Biochemist: The starting design is a 122-residue nanobody against the chemotaxis protein CheW from Rhizobium meliloti. Residues are numbered sequentially along each chain, not by an antibody scheme.

Target: MTNAAKHLTNGGRELIAFRVGDQEFCVNIMAVREIRGWTPATPMPHAPAYVLGVINLRGAVLPIVDFSARLGMKAAEPTVRHVIIVAQVKSRVVGLLVDAVSDILTVSDRDIQPTPDIASDFERSFARGVLAIEGRMICLVELDSVFPSEEREAA

Starting binder: QLQLVESGGGLVQAGGSLRLSCTASGFDYLLGWFRQGPGKEREFVASIFRDIPKTYYADSVKGRFTISRDNAKNTLYLQMNSLKSEDTAVYYCATGGPRGGKYRSEESYDYWGKGTRVTVSS

Structure prediction before any mutation:
Amino acid sequence: MTNAAKHLTNGGRELIAFRVGDQEFCVNIMAVREIRGWTPATPMPHAPAYVLGVINLRGAVLPIVDFSARLGMKAAEPTVRHVIIVAQVKSRVVGLLVDAVSDILTVSDRDIQPTPDIASDFERSFARGVLAIEGRMICLVELDSVFPSEEREAA
Amino acid sequence: QLQLVESGGGLVQAGGSLRLSCTASGFDYLLGWFRQGPGKEREFVASIFRDIPKTYYADSVKGRFTISRDNAKNTLYLQMNSLKSEDTAVYYCATGGPRGGKYRSEESYDYWGKGTRVTVSS
Repeated sequence: MTNAAKHLTNGGRELIAFRVGDQEFCVNIMAVREIRGWTPATPMPHAPAYVLGVINLRGAVLPIVDFSARLGMKAAEPTVRHVIIVAQVKSRVVGLLVDAVSDILTVSDRDIQPTPDIASDFERSFARGVLAIEGRMICLVELDSVFPSEEREAA
Repeated sequence: QLQLVESGGGLVQAGGSLRLSCTASGFDYLLGWFRQGPGKEREFVASIFRDIPKTYYADSVKGRFTISRDNAKNTLYLQMNSLKSEDTAVYYCATGGPRGGKYRSEESYDYWGKGTRVTVSS
């Protein structure tokens, strides 16, 4: 029995990479329902500051989250070049506003490294790991950790 | 409603080439070509993302067909070279977004053209 056969039984991962500012992030494509271009969101006055509002996606109301703002980075100024990643997060579907989709990657578990010790505590709270590919450092995001609101709901 | 219009189909001899075009009022993030041969189910041919140069091809067309796009003209292309009789089909343009990573599956495409016929004679 070869080590290659054992690695193949674990399968590969398909990831969507995207940019926010000069940083690059990725998520598992299985969490992504669709990717579409930015359209203006209708503001919600009681939403957290990182929520830009809602859009109508084929009859469904979809909240749009400024991913930059959610991570404590400079708030986005959306343009038609921005992208919405529609993702399943626990029991909810949300739109993540990002600057651009930069790549779609197929990686193995061996390509995913632990979050570096020099990463901030904030980055470590959302990161599942990092990829170092051709001089690029791409943070693999744990979407369920980005939006832990179900743990905070009062009973 | 988003509308997609295919053109460029026709009759061509085996070994020949043909270029299909699809114009739209706008594309969503995923663009694709599908085809349906006589008596067959519709099958995936190729896909491309609107904003990044990632492409996917069915094994039966890899190396012979090239998908491309011109975003300024809202136009999707399929360059078909070294055509074979089994390439005879109605070719459909489609757009949508990947659902669970299924860029080859019809369920990821919400808008479809009416198709353009390609006939490859021997």

How does it sit on CheW?

Structural biologist: The predictions give it no reliable placement. All structures and binding effects here are computed, and would take experiments to confirm.

Biochemist: Should I expect changing the binder's Gly97 to Arg and Gly100 to Tyr to boost binding?

Structural biologist: No, expect a decline. Two flexible glycines gain large side chains, but neither design has a dependable pose, so contacts cannot explain the result.

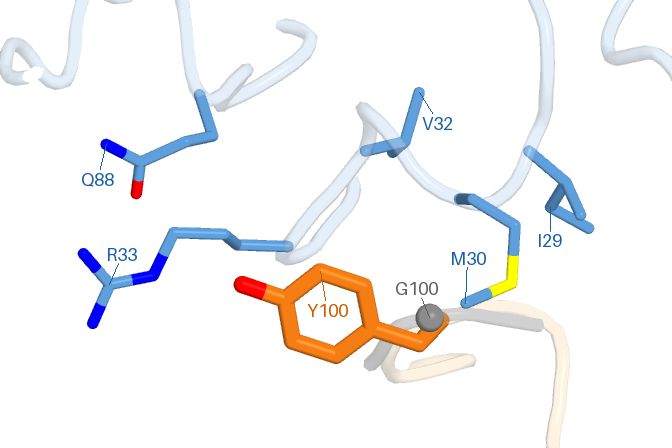
Binder Gly100 to Tyr, with the old residue gray, the new one orange, and target Ile29, Met30, Val32, Arg33 and Gln88 blue. Dashes in these pictures mark polar contacts in a single prediction; the text counts only contacts that most of the models share.

Biochemist: What happens to predicted affinity with binder Tyr29 to Phe?

Structural biologist: It holds about steady. Removing the hydroxyl while keeping the ring leaves the placement uncertain, and the starting design remains the running best.

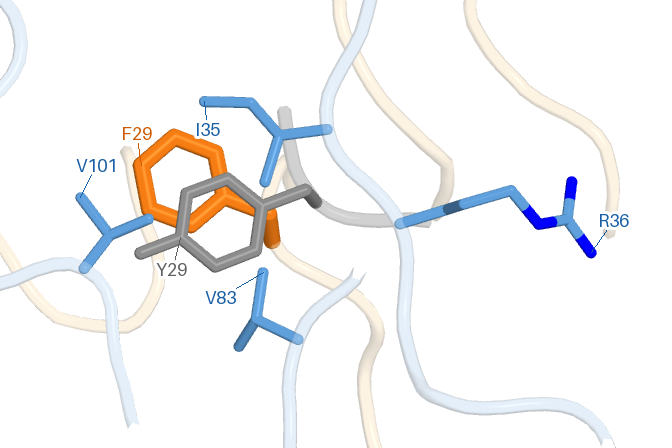
Binder Tyr29 to Phe, with target Ile35, Arg36, Val83 and Val101.

Biochemist: True or false: relative to the running best, Tyr56 to Met would favor binding.

Structural biologist: False; it is predicted to disfavor binding. A flexible side chain replaces an aromatic one, with no trustworthy pose to show why that hurts.

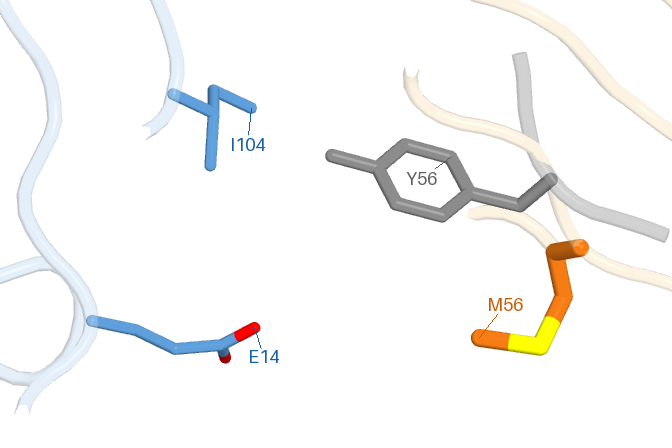
Binder Tyr56 to Met, with target Glu14 and Ile104.

Biochemist: Does Phe49 to Tyr do anything to binding at all?

Structural biologist: Yes, it weakens predicted binding. The binder still has no settled position, so I cannot say what the added hydroxyl meets.

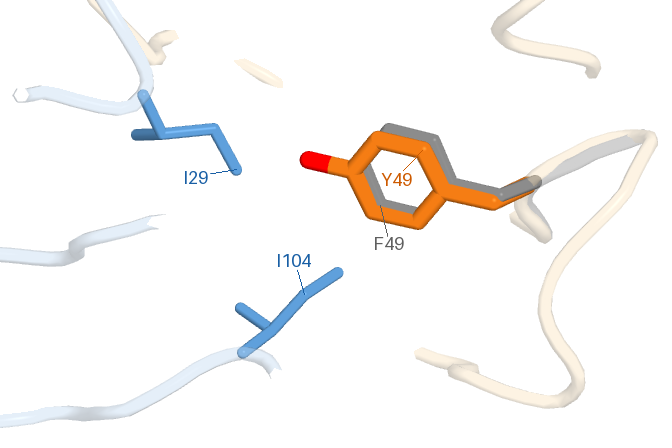
Binder Phe49 to Tyr, with the old binder laid onto the new pose, and target Ile29 and Ile104.

Biochemist: With Lys54 to Trp and Asp110 to Tyr, is binding increased, decreased or unchanged?

Structural biologist: Decreased, by prediction. Trading these charges for aromatic rings yields no clear interface to interpret. We keep the starting design.

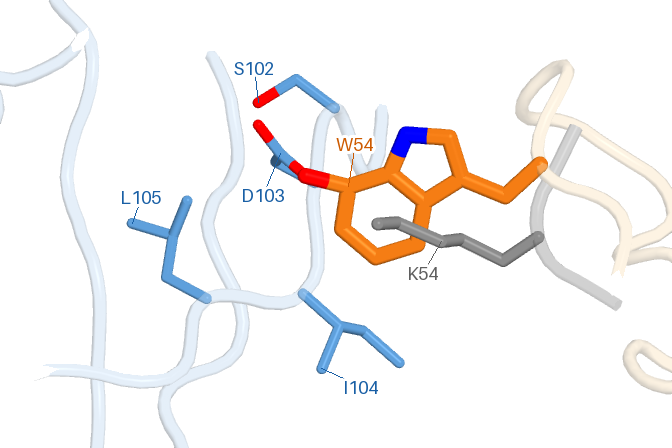
Binder Lys54 to Trp, with target Ser102, Asp103, Ile104 and Leu105.

Biochemist: Should I expect binder Tyr29 to Ile to boost binding?

Structural biologist: Yes, a large boost is predicted. The binder now takes a defined pose, with its Ile29 against target Ile35 and Arg36. A compact, branched hydrocarbon plausibly suits that strand's isoleucine and the nonpolar stem of its arginine. Since Phe made little difference, losing the hydroxyl seems insufficient by itself. This becomes the running best.

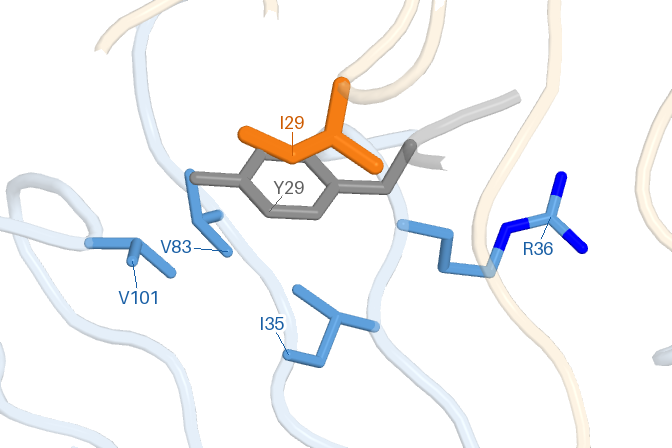
Binder Tyr29 to Ile, with target Ile35, Arg36, Val83 and Val101.

Biochemist: Describe the change in predicted affinity from Asp51 to Tyr.

Structural biologist: It falls sharply. Binder Asp51 only grazes target Val83 and Val101, yet with Tyr the pose becomes unreliable. Those light contacts hardly explain the drop, though there may be too little room for a ring.

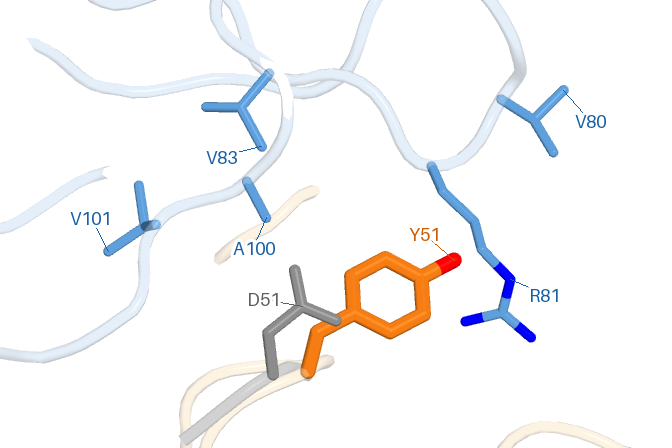
Binder Asp51 to Tyr, with target Val80, Arg81, Val83, Ala100 and Val101.

Biochemist: True or false: binder Asp28 to Tyr with Ile29 to Val would favor binding.

Structural biologist: False; modelled binding is weaker. Binder Asp28 rests against target Arg36 and hydrogen-bonds to the target's Gly37 backbone, whereas Tyr28 finds no lasting partner. Val29 retains contact with target Ile35 and Arg36, but binder Arg99 loses its salt bridge to target Glu34. New contacts from binder Phe27 to target Gly37 and binder Arg50 to target Arg81 apparently fail to compensate.

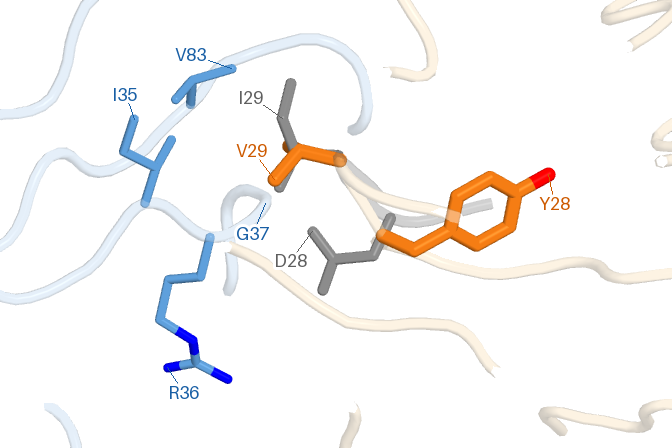
Binder Ile29 to Val and Asp28 to Tyr, with target Ile35, Arg36, Gly37 and Val83.

Biochemist: Does Asp51 to Trp with Ile52 to Trp do anything to binding?

Structural biologist: Yes, it greatly weakens predicted binding. Binder Ile52 lies along the target strand from Val101 to Ile104, and with both tryptophans the defined pose disappears. Crowding is plausible, but either change could be responsible.

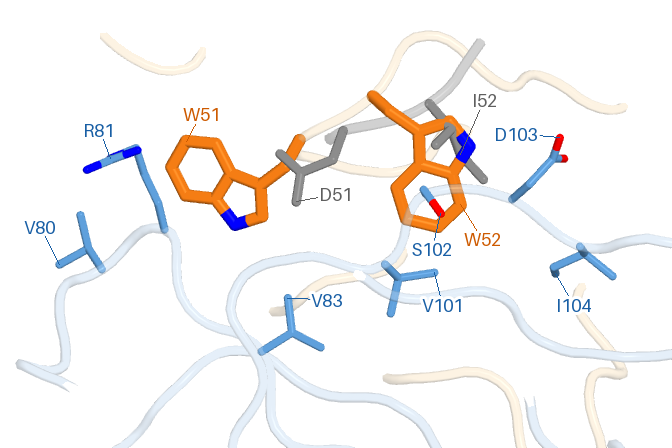
Binder Ile52 to Trp and Asp51 to Trp, with target Arg81, Val83 and Val101 through Ile104.

Biochemist: How would you classify the effect of binder Ile29 to Phe with Pro98 to Phe?

Structural biologist: Predicted binding is increased. Phe29 keeps the contacts with target Ile35 and Arg36 and adds Val101. Phe98, like the proline, touches target Ile35 and hydrogen-bonds to it backbone to backbone, but also reaches target Ile104. Broader hydrophobic coverage may outweigh the costs: binder Arg99 loses its salt bridge to target Glu34, and binder Asp110 now sits near that like charge. Both changes enter the running best, and neither can take sole credit.

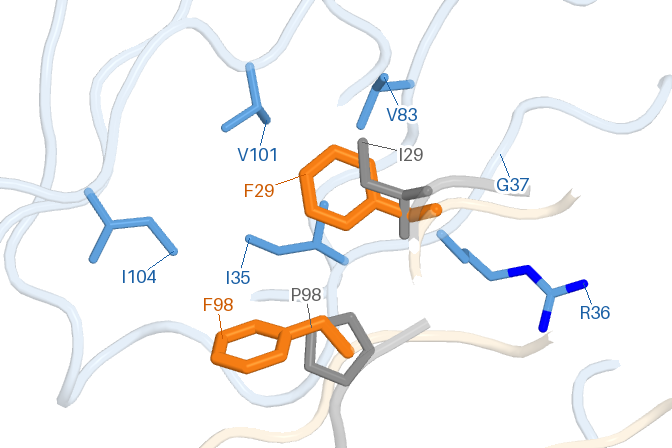
Binder Ile29 to Phe and Pro98 to Phe, with target Ile35, Arg36, Val101 and Ile104.

Biochemist: Should I expect a boost from binder Phe29 to Met with Arg50 to Asp?

Structural biologist: No, expect a steep decline. In the running best, Phe29 covers the patch around target Ile35, and Arg50 hydrogen-bonds to the backbone of target Arg81. The variant cannot be placed reliably. Losing the ring, or shortening residue 50 and reversing its charge, could each contribute.

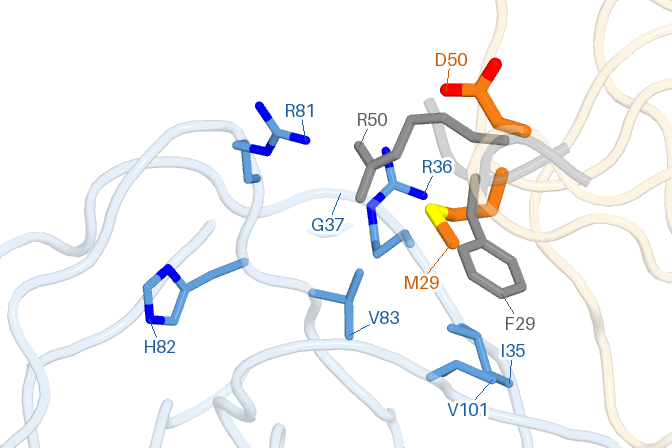
Binder Phe29 to Met and Arg50 to Asp, with target Ile35, Arg36, Arg81, His82 and Val101.

Biochemist: How does predicted affinity respond to binder Phe29 to Ile, Gly97 to Arg and Gly100 to Tyr?

Structural biologist: It rises, making this the running best. Binder Gly97 only brushes the target, while Arg97 forms a salt bridge with target Glu34 and leans on Arg36, despite the target's positive Arg58 nearby. Gly100 has no stable contact, while Tyr100 hydrogen-bonds to target Glu14 and nestles against target Glu14, Ile29 and Met30. The binder's own Ile29 meets target Ile35, Arg36, Gly37 and Val83, and its Phe98 gains contact with target Ile29.

The same glycine changes hurt the starting design, which suggests that their value depends on the rest of the binder being seated.

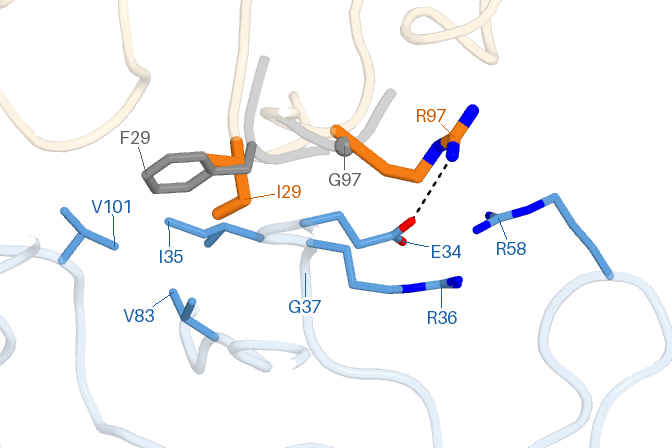
Binder Phe29 to Ile and Gly97 to Arg, with target Glu34 through Gly37, Arg58 and Val83.

Biochemist: True or false: Asp28 to Asn with Arg97 to Trp would favor binding.

Structural biologist: False; it is expected to disfavor binding. Asn28 lacks the aspartate's hydrogen bond to the target's Gly37 backbone. Trp97 lies against target Arg36 and Gly37 but cannot form the Glu34 salt bridge. Binder Ile29 also loses much of its packing, so the original charged residues may help position it. Binder Tyr100 newly reaches target Met1, apparently without making up the loss.

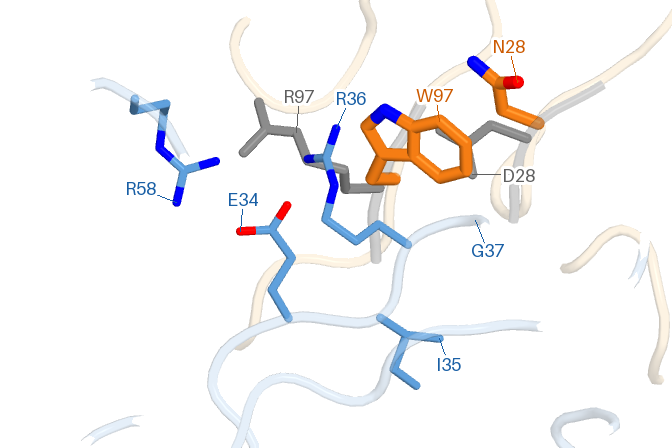
Binder Arg97 to Trp and Asp28 to Asn, with target Glu34 through Gly37 and Arg58.

Biochemist: Does Tyr56 to Asn do anything to binding at all?

Structural biologist: Not really, it is predicted to be about neutral. Binder Tyr56 just skims target Ile104, so there is probably little to lose when Asn makes no persistent contact. Elsewhere, gains include a salt bridge from binder Lys54 to target Asp103, while binder Arg97 slips off target Arg36. The change is not kept.

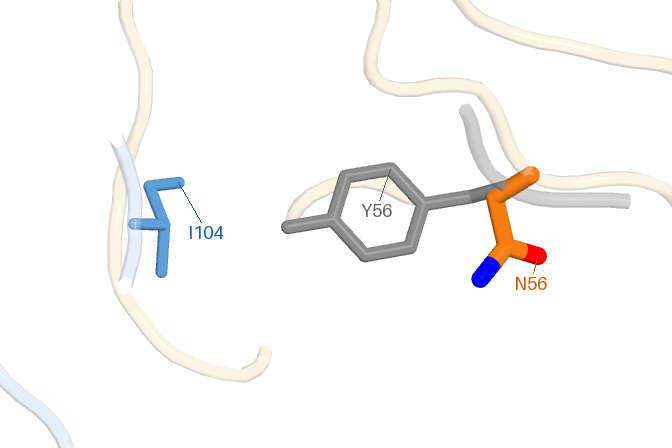
Binder Tyr56 to Asn, with target Ile104.

Biochemist: Classify the effect on binding of Phe49 to Trp, Arg97 to His and Tyr100 to Val.

Structural biologist: Essentially unchanged in the predictions. Trp49 extends the phenylalanine's contact with target Ile104 to Ile35 and Val101. His97 touches target Glu34 and Arg36 without the salt bridge. Val100 gives up the tyrosine's contacts, instead meeting target Val32 and forming a backbone hydrogen bond with target Arg33. Gains and losses may cancel, and the running best stands.

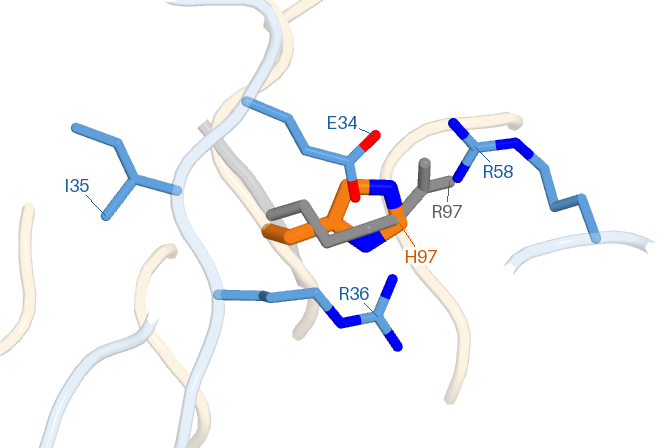
Binder Arg97 to His, with target Glu34, Ile35, Arg36 and Arg58.

Biochemist: Should I expect Arg50 to Asp, Ile52 to Leu and Phe98 to Met to boost binding?

Structural biologist: No, expect a large decline. These changes alter the residues holding target Arg81, the target's Val101 to Ile104 strand, and target Ile29 and Ile35, respectively, and no dependable pose remains. Both variants containing Asp50 fare badly, which casts suspicion on it, but neither isolates it.

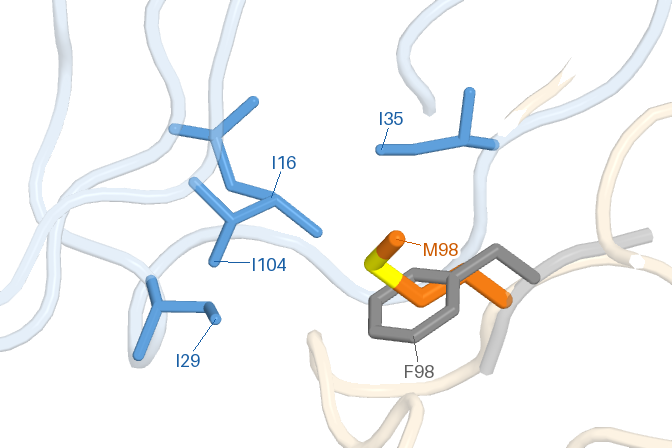
Binder Phe98 to Met, with target Ile16, Ile29, Ile35 and Ile104.

Biochemist: Describe the change in predicted affinity from Asp51 to Leu.

Structural biologist: It falls sharply. In this running best, binder Asp51 forms a salt bridge with target Arg81. Leu loses that and makes only glancing contact with target Ala100 and Val101. Binder Arg50 also loses its hydrogen bond to the target's Arg81 backbone, and binder Ile29 leaves target Gly37. Together with the Tyr and Trp variants, this suggests that position 51 suits a small, acidic side chain.

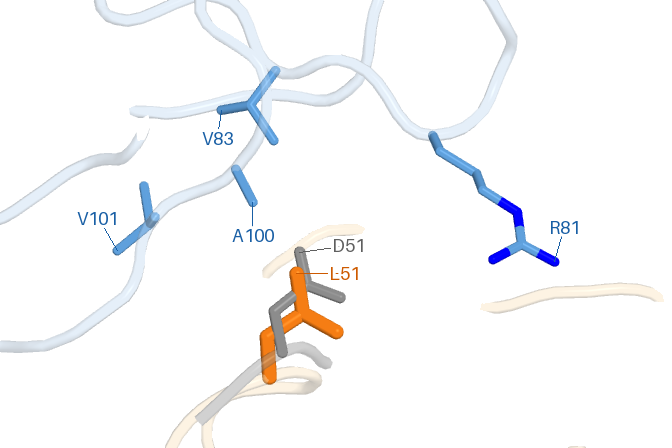
Binder Asp51 to Leu, with target Arg81, Val83, Ala100 and Val101.

Biochemist: Which design is best overall?

Structural biologist: The one carrying Tyr29 to Ile, Gly97 to Arg, Pro98 to Phe and Gly100 to Tyr. It is predicted to bind far better than the start, with a confidently modelled interface.

Final binder: QLQLVESGGGLVQAGGSLRLSCTASGFDILLGWFRQGPGKEREFVASIFRDIPKTYYADSVKGRFTISRDNAKNTLYLQMNSLKSEDTAVYYCATGRFRYGKYRSEESYDYWGKGTRVTVSS

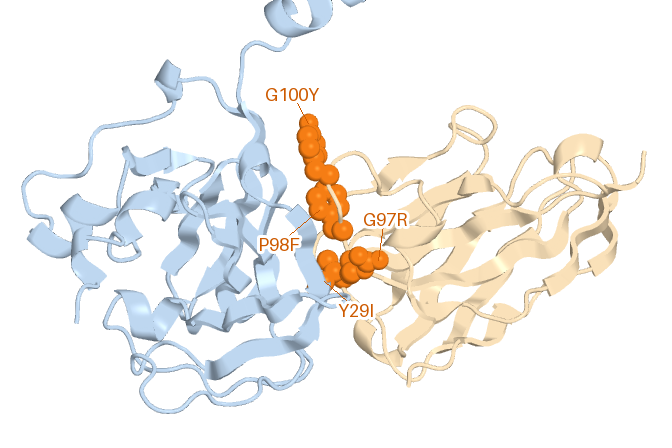
The whole final complex, with the target pale blue, the binder pale orange, and side chains that differ from the start as orange spheres.

Biochemist: So what does this target want from a binder?

Structural biologist: The predictions favor hydrophobic coverage of the target strands around Ile35 and Val101 to Ile104. Binder Ile29 has the clearest support, although Phe also serves there alongside Phe98. Binder Phe49, Ile52 and Phe98 extend that surface, with residue 98 also bonding to the target's backbone.

Around it, they favor matched polar partners: binder Asp51 with target Arg81, binder Arg50 with that residue's backbone, and binder Asp28 with the target's Gly37 backbone. Binder Arg97 and Tyr100 engage target Glu34 and Glu14, respectively, though His97 and Val100 do about as well when combined with Trp49.

Above all, the predictions disfavor bulky, uncharged replacements for binder Asp51. Variants replacing Asp28, Arg50 or Ile52 also fare worse, but always carry other changes, so those warnings are less certain.